# A nanobody against a bacterial DUF6917 protein

Let us begin with the starting design, a nanobody that sat with its three binding loops, the CDRs, across the strands and adjoining loops of a bacterial DUF6917 domain-containing protein. Every structure and effect on binding described here came from a predictive model, not from a laboratory measurement.

The target sequence: MSIAPDKRTVTAVFVKRLRHVRHDRGMTLIPESTRCVRAGDLHELVTTDQTGLSAGSRVDRTGFLGFVEVTRAGVIEAGDVVALPEARVGRVVGFDDCHFPNHYNIIIESTALLTGDHPSVAVEGTVRFEPEAASGRGERP

The starting nanobody: QLQLVESGGGLVQAGGSMRLSCAASRNVSFSPMGWHRQAPGKQRELVAKILFELTNYADSVKGRFTISRDNTKNTVYLQMNSLKVEDTAVYYCAAHKSLSNKLYWGQGTQVTVSS

Here is the predicted structure of the unmutated complex.
């Protein structure tokens, strides 16, 4: 990476794996494309294989990775790469707040409905929310 | 704007192989990309998609088609083996622009599988 990022990488650890899939979940992406997160916050990571999603989109096809505890605070935003130690699982597309104030659902666009059965997901395993610019986006029009 | 250009289509006998290419006009290393196809009279359907090293395939092509990418060339490939007449369709490349949820399509390339 040759370009300094505009923001800190947020880090978290899985505190609970989830293994279920829903095809009719009914989440709605909130208008905001960013969420400030504090160390100690618990949030849910949810993958989707739907495309063309934006604010207000309904997300029905969901795979559940699990709950994570934020270990390094920052701002998670749409476009962030979601990386496990041995694999990248997708990129953040938005957020759902149907369980507010308990937690947010961080919605991750992927190629499949990934769950916590994924071999790179482990309780106490690290997850990183890497800025897309820091991950090699060197030039914008 | 992001532009996608498909190539590599044509006529092939059943059982044959063909490789499609999709060249992107901009860096797409962090964009989900895929191939879709539309046979006459049918809806456009997903064939394969790729994000980073993650891939996924429609059931009808699993084991026969392979999607891959070369990020140094901003190009995504679809290797199609053991082709069947029912694979006949216009194949479209699709991508999400980086930092955007907008979906971009190529103009398509025809694949015709003859018996």
């Amino acid at each position: 990476m040759s370009i300094a990022p505009d923001k800190r990488t947020v880090t978290a650890v899985f505190v609970k794996r989830l293994r279920h899939v829903r095809h009719d979940r009914g989440m709605t992406l909130i208008p905001e494309s960013t969420r400030c997160v504090r160390a100690g916050d618990l949030h849910e990571l949810v993958t989707t294989d739907q495309t063309g999603l934006s604010a207000g989109s309904r997300v029905d096809r969901t795979g559940f990775l699990g709950f994570v505890e934020v270990t390094r605070a920052g701002v998670i935003e749409a476009g962030d790469v979601v990386a496990l130690p041995e694999a990248r699982v997708g990129r953040v597309v938005g957020f759902d707040d149907c369980h507010f104030p308990n937690h947010y659902n961080i919605i991750i666009e992927s190629t499949a409905l990934l769950t916590g059965d994924h071999p790179s997901v482990a309780v106490e395993g690290t997850v990183r929310f890497e800025p897309e610019a820091a991950s090699g986006r060197g030039e914008r029009p | 704007q992001l532009q996608l250009v498909e190539s590599g289509g044509g006529l092939v006998q059943a059982g044959g192989s063909m490789r499609l290419s999709c060249a992107a006009s901009r860096n797409v290393s962090f964009s989900p990309m895929g191939w879709h196809r539309q046979a006459p009279g049918k809806q456009r359907e997903l064939v394969a998609k790729i994000l980073f090293e993650l891939t996924n395939y429609a059931d009808s092509v699993k084991g026969r088609f392979t999607i891959s990418r070369d990020n140094t060339k901003n190009t995504v490939y679809l290797q199609m083996n053991s082709l069947k007449v029912e694979d006949t369709a216009v194949y479209y490349c699709a991508a999400h622009k980086s930092l955007s949820n907008k979906l971009y399509w190529g103009q398509g390339t025809q694949v015709t599988v003859s018996s």

Residues are numbered sequentially along each chain, with no antibody numbering scheme.

CDR2 supplied much of the interface. Its Phe52 lay against target Val81, Arg88 and Gly90, and its Leu54 against target Val89 and Thr111. Between them, binder Glu53 formed a salt bridge with target Arg88 and a hydrogen bond to its backbone. Binder Lys49 and Asn56 both leaned on target Thr111, and hydrogen-bonded to the target backbone at Asp49 and Thr111, respectively.

From CDR1, Phe30 touched target Val81, Glu132 and Arg137, while Pro32 rested on target Arg91. From CDR3, His96 reached target Thr51.

## The target's Thr51 loop and the strand beside CDR2

Round 1 tried p.His96Tyr, which was predicted to be tolerated, with no clear gain. Tyrosine rested on target Thr51 just as histidine had, so one aromatic ring apparently served as well as another. Elsewhere, target Arg91 exchanged its contact with binder Pro32 for one with binder Phe52. The starting design remained the parent sequence, by which I mean the best design so far, on which each edit was made.

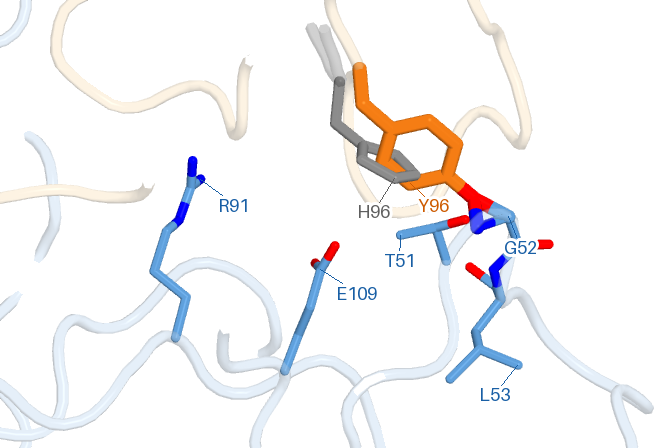
The p.His96Tyr edit near target Thr51, Gly52 and Glu109, with the old side chain gray, the new one orange and target residues blue. These views use one predicted model apiece and draw its polar contacts as dashes; the text counts only contacts that most of the models share.

In round 2, p.Leu51Gln made the nanobody far less likely to bind, by the model, and was dropped. Binder Leu51 had only grazed target Gly90, Arg91 and the stretch from Glu109 to Thr111, yet with glutamine the complex could not be modelled reliably. Such light contacts hardly explained the loss. Perhaps the hydrophobic leucine supported the shape of CDR2 in a way a polar amide could not.

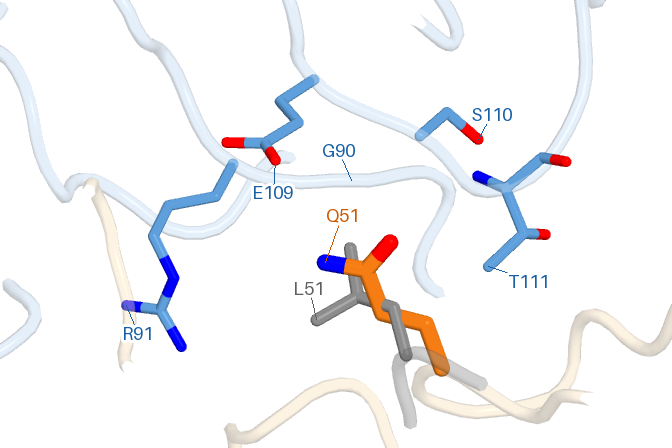
The p.Leu51Gln edit beside target Gly90, Arg91, Glu109, Ser110 and Thr111.

Round 3 brought p.Leu54Phe, which was predicted to impair binding severely and was set aside. Leucine had fitted against target Val89 and Thr111, whereas the phenylalanine variant had no dependable placement. Both side chains are hydrophobic, so the likely difficulty was the size and rigidity of the ring.

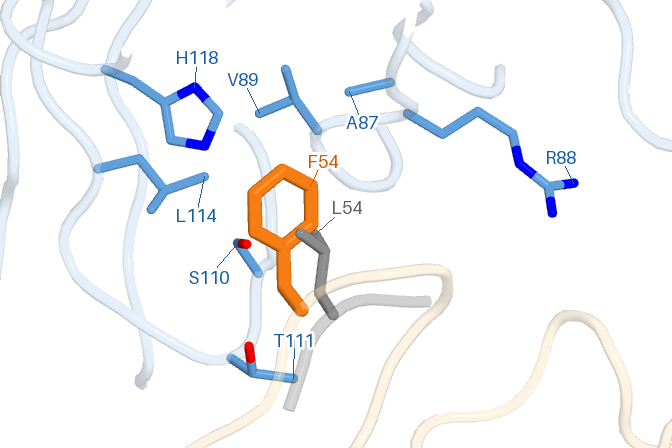
The p.Leu54Phe edit among target Val89, Thr111, Leu114 and His118.

Round 4 tried p.Leu54Val, which was superior by the score and gave the new parent sequence. Valine kept leucine's contact with target Val89, reached target Leu114 and made a backbone hydrogen bond to target Thr111. The shorter, branched side chain may have let the backbone settle closer while still covering a hydrophobic patch. Meanwhile, target Arg91 passed from binder Pro32 to binder Phe52, and binder Asn56 stopped packing against target Thr111.

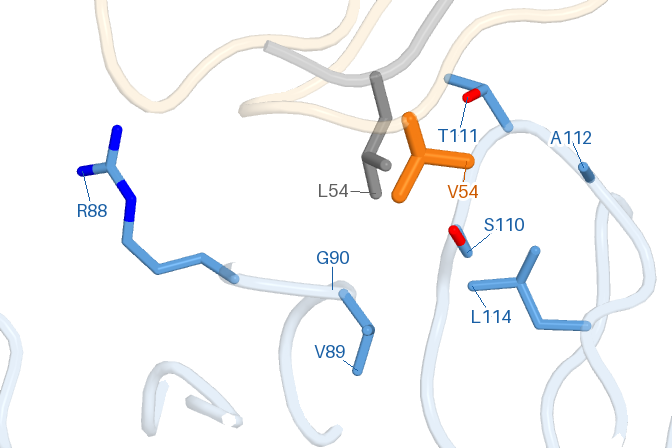
The p.Leu54Val edit with target Val89, Thr111 and Leu114.

Round 5 placed p.His96Tyr on this new background, and the variant was about as likely to bind, by the model. Tyrosine preserved the contact with target Thr51, and also touched target Gly52 and hydrogen-bonded to its backbone. Notice that the added contacts brought no clear predicted benefit. The parent sequence kept its histidine.

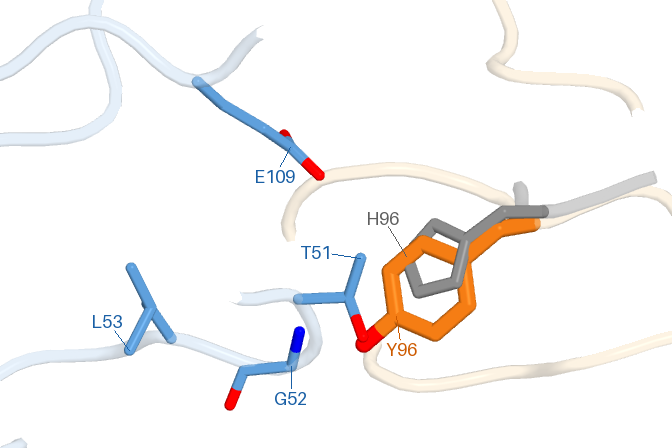
The p.His96Tyr edit alongside target Thr51, Gly52, Leu53 and Glu109.

## The rim and the centre of the interface

In round 6, p.Asn27Phe was predicted to be damaging and was not retained. This CDR1 asparagine had brushed target Arg137, Gly138 and Glu139, while phenylalanine lay against target Ser135. A small polar residue was probably a poor partner for a large hydrophobic ring, leaving much of it uncovered.

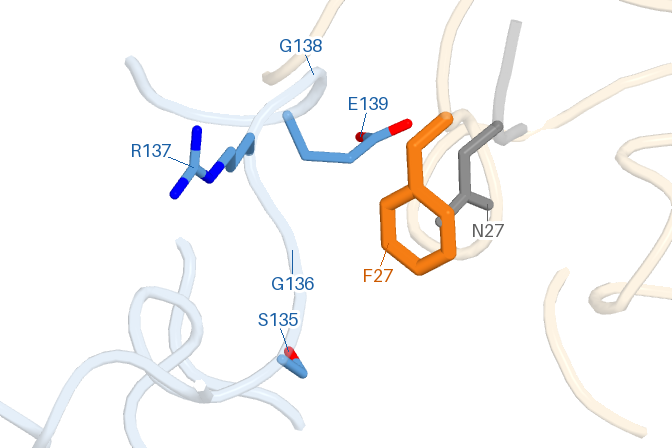
The p.Asn27Phe edit near the target stretch from Ser135 to Glu139.

Round 7 introduced p.Phe52Arg, which was far inferior by the score and was discarded. The phenylalanine had covered target Val81, Arg88, Gly90 and Arg91, and with arginine the model found no convincing arrangement. Glycine has no side chain, so it can leave room for a flat ring on a strand. The edit presumably gave up that fit while bringing a positive charge between two target arginines.

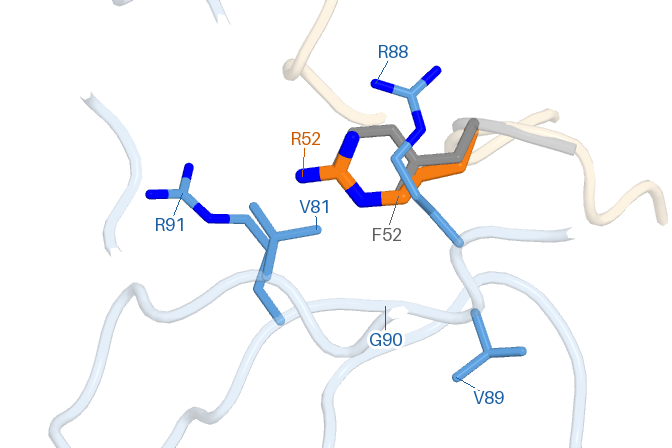
The p.Phe52Arg variant laid onto the earlier design's pose, with target Val81, Arg88, Gly90 and Arg91.

With p.Ile50Tyr, round 8 produced a nanobody much less likely to bind, by the model, so isoleucine stayed. Binder Ile50 had made only glancing contact with target Thr111, and the variant could not be positioned with confidence. The contacts did not account for this, although a bulky tyrosine might have disturbed the nanobody's own packing at the base of CDR2.

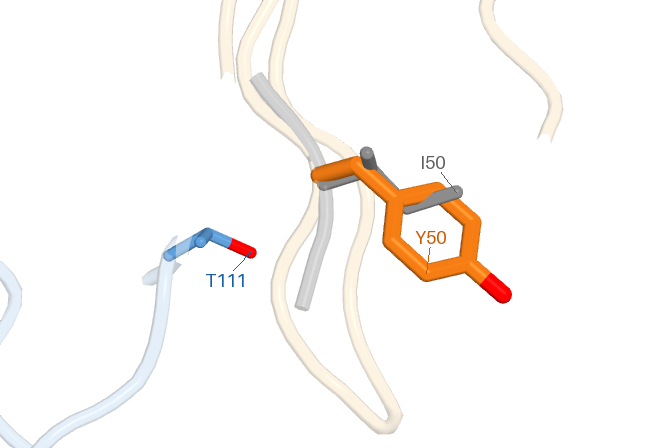
The p.Ile50Tyr variant superimposed on the earlier design's pose, beside target Thr111.

Round 9 moved to CDR3 with p.Leu99Val, which was predicted to impair binding and was left behind. In the parent sequence, Leu99 lay against target Ala78, Gly79 and Val93, but valine held no consistent contact. It was probably too short to reach this nonpolar patch. The substitution favored at binder position 54 thus had the opposite effect in different surroundings.

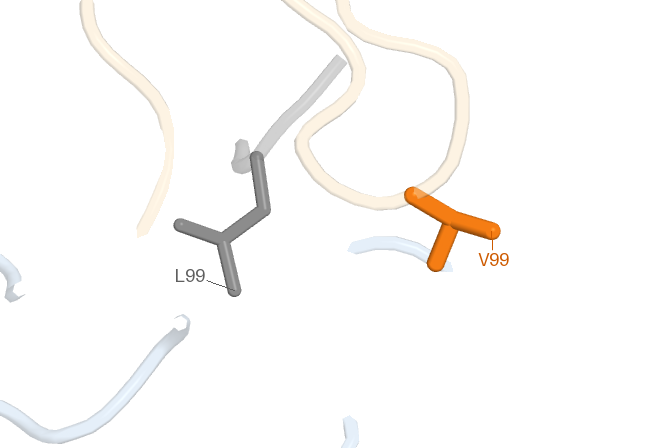
The p.Leu99Val edit with the old binder laid onto the new pose and no target residue close enough to be drawn.

In round 10, p.Lys97Ile came out about level by the score, and the parent sequence stood. Lysine had skimmed target Arg140 and Pro141 at the end of the chain, and isoleucine made no lasting contact. Binder Leu99 also lost touch with target Val93. Neither side chain at binder position 97 seemed to contribute much to the interface.

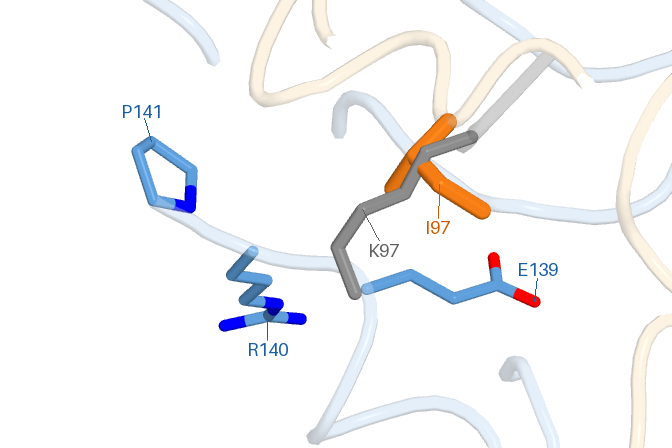
The p.Lys97Ile edit near target Glu139, Arg140 and Pro141.

## Around target Arg88 and Arg91

Round 11 tested p.Phe30Leu, which was predicted to be tolerated but was not carried forward. Phenylalanine had contacted target Val81, Glu132, Ser135 and Gly136. Leucine touched target Glu132 and Gly138 and formed a backbone hydrogen bond to target Arg91. This suggested that another sizeable hydrophobic side chain could stand in for the ring, even with different contacts.

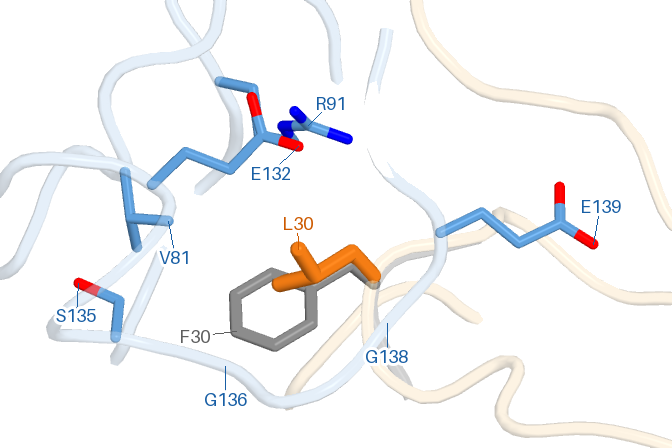
The p.Phe30Leu edit among target Val81, Arg91, Glu132 and Gly138.

Round 12 brought p.Ser29Glu, which was predicted to improve binding and joined Val54 in the parent sequence. Serine had scarcely reached target Arg137 and Glu139, whereas glutamate formed a salt bridge with target Arg88. Its extra length and negative charge plausibly explained the gain, giving CDR1 a hold on an arginine that CDR2 already engaged.

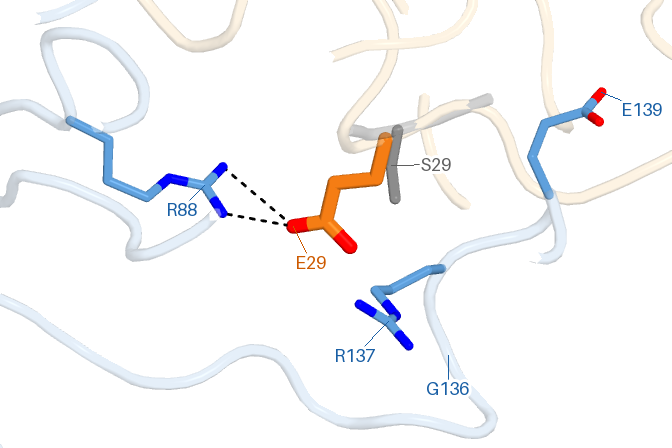
The p.Ser29Glu edit with target Arg88, Gly136, Arg137 and Glu139.

Round 13 returned to p.His96Tyr, which was neither superior nor inferior by the score and was not adopted. Here tyrosine only grazed target Thr51, where histidine had rested, and binder Ser98 lost its packing against target Arg91. Across these backgrounds the tyrosine's contacts varied while the outcome did not, so they appeared to matter little.

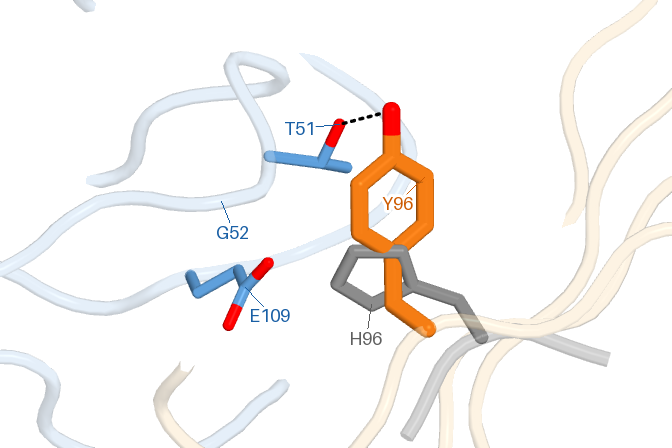
The p.His96Tyr edit beside target Thr51, Gly52 and Glu109.

In round 14, p.Phe30Arg was predicted to be severely damaging, and phenylalanine stayed. In this parent sequence, Phe30 touched target Val81 and made a backbone hydrogen bond to target Arg91. Arginine kept only the hydrogen bond. The nanobody shifted, with binder Ser98 coming off target Arg91 and binder Leu99 off target Val93. Since leucine had also lost the Val81 contact without penalty, the likelier cause was a positive charge at a hydrophobic position near target Arg91.

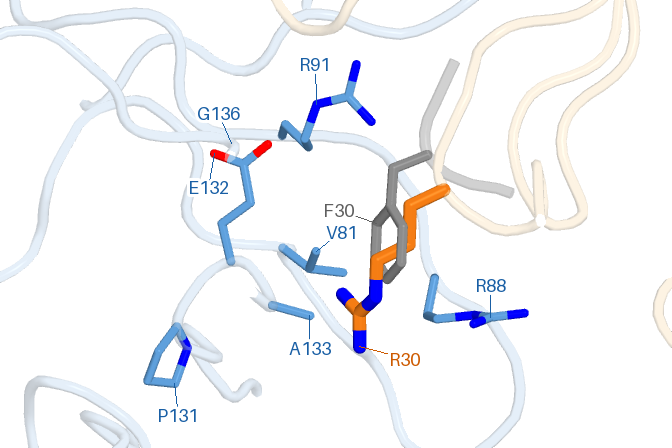
The p.Phe30Arg edit among target Val81, Arg88, Arg91 and Glu132.

## Around target Glu109 and Thr111

Round 15 introduced p.Pro32Ile, which made the nanobody more likely to bind, by the model, and entered the parent sequence alongside Glu29 and Val54. Proline had been at the limit of contact with target Glu109 and Thr111, and isoleucine packed against both, probably filling space that proline had left open. The gain came despite losses elsewhere. Binder Glu53 gave up its salt bridge with target Arg88, while binder Val54 and Ser98 no longer packed against target Thr111 and Arg91, respectively.

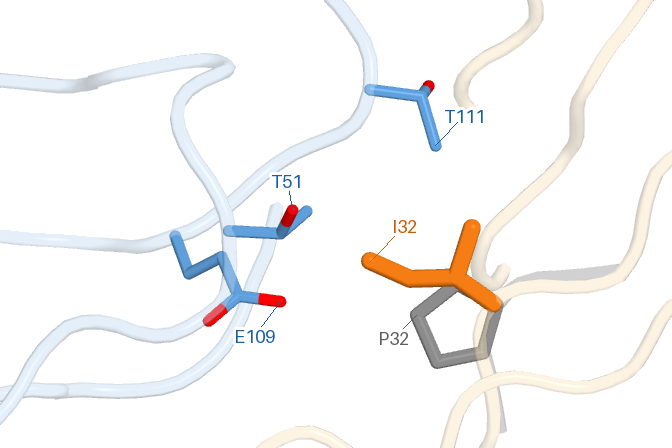
The p.Pro32Ile edit with target Thr51, Glu109 and Thr111.

Round 16 tried p.Ser98Arg, which was inferior by the score and was dropped. Serine had hydrogen-bonded to target Glu109. Arginine instead made a backbone hydrogen bond to target Glu139 and put its charge close to target Arg91. Binder Asn27 gained contact with target Arg137 and binder Glu53 recovered its salt bridge, but binder Leu99 left target Gly79. The lost serine bond and the repulsion probably outweighed the additions.

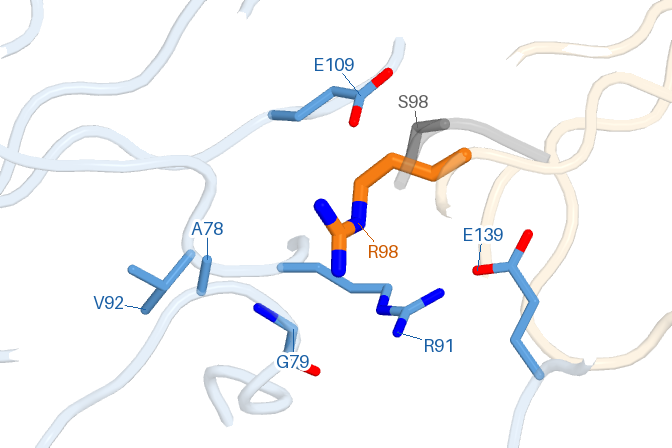
The p.Ser98Arg edit near target Gly79, Arg91, Glu109 and Glu139.

In round 17, p.Leu51Lys was predicted to impair binding greatly, so the parent sequence was unchanged. Leucine had lightly touched target Gly90, Glu109, Ser110 and Thr111, and the lysine variant yielded no trustworthy complex, despite that nearby glutamate. Together with the glutamine result, this suggested that binder position 51 needed a hydrophobic side chain, however slight its direct contacts.

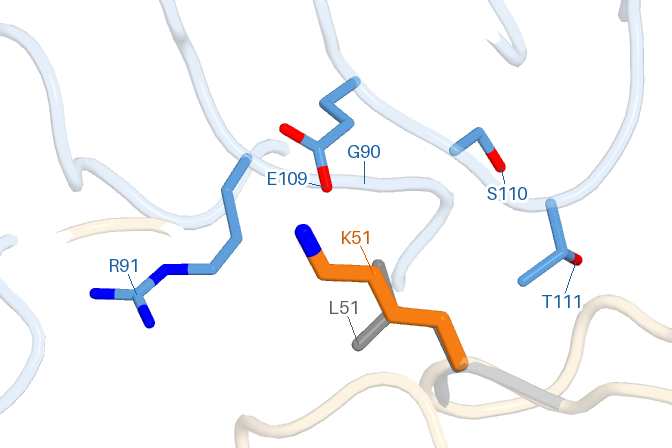
The p.Leu51Lys variant laid onto the earlier design's pose, with target Gly90, Arg91, Glu109 and Thr111.

Round 18 tested p.Ser98Lys, which left the nanobody less likely to bind, by the model, and was not kept. Lysine lay against target Arg91 and lacked serine's hydrogen bond to target Glu109. Binder Asn27 gained a hydrogen bond to the backbone of target Arg137, while binder Leu99 again lost target Gly79. Both long, positive replacements shared these losses, which suggested that a small polar residue suited this space better.

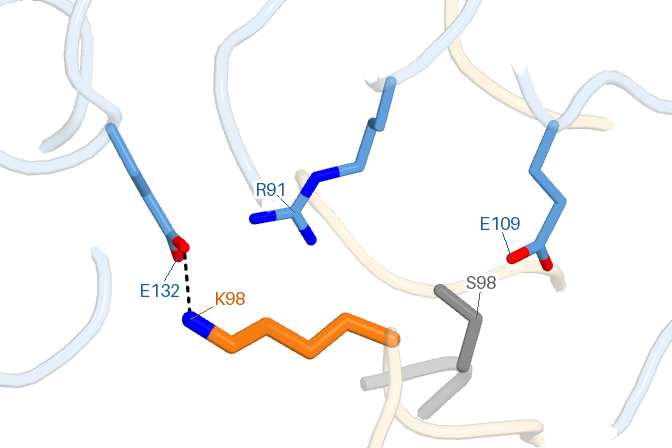
The p.Ser98Lys edit beside target Arg91, Glu109 and Glu132.

## The interface as a whole

The best design of the series combined p.Ser29Glu, p.Pro32Ile and p.Leu54Val. It was far superior to the starting design by the score, and its interface was predicted with confidence.

Its sequence: QLQLVESGGGLVQAGGSMRLSCAASRNVEFSIMGWHRQAPGKQRELVAKILFEVTNYADSVKGRFTISRDNTKNTVYLQMNSLKVEDTAVYYCAAHKSLSNKLYWGQGTQVTVSS

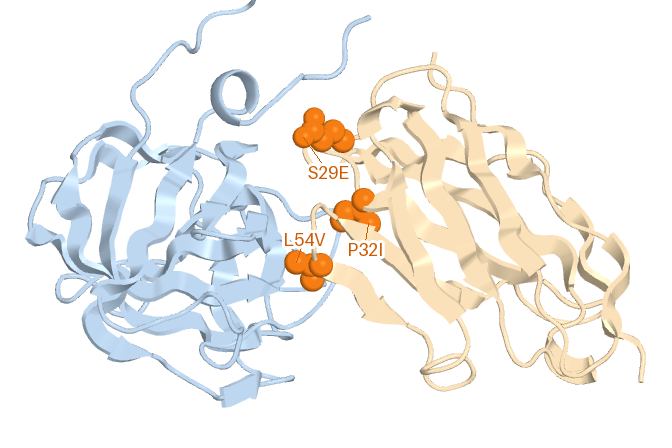
The whole final complex, with the target pale blue, the binder pale orange and the side chains that differ from the start as orange spheres.

So what did this target want from a binder? In CDR2, the predictions favored an aromatic Phe52 over target Val81 and Gly90, between the two arginines, and a compact Val54 against target Val89 and Leu114. Hydrogen bonds accompanied that packing, from binder Glu53 to target Arg88 and from binder Val54 and Asn56 to target Thr111.

In CDR1, they favored an acidic Glu29 facing target Arg88, a hydrophobic phenylalanine or leucine at position 30, and a branched Ile32 against target Glu109 and Thr111. In CDR3, they preferred a small Ser98 bonded to target Glu109 and a Leu99 long enough to reach target Ala78 and Gly79. Binder positions 96 and 97 were indifferent to the replacements tried.

The predictions argued against positive charge at binder positions 30, 51, 52 and 98, all near target Arg91, and against bulky rings at binder positions 27, 50 and 54. They also favored keeping the binder's Ile50 and Leu51, which hardly touched the target and yet accepted none of the edits made there.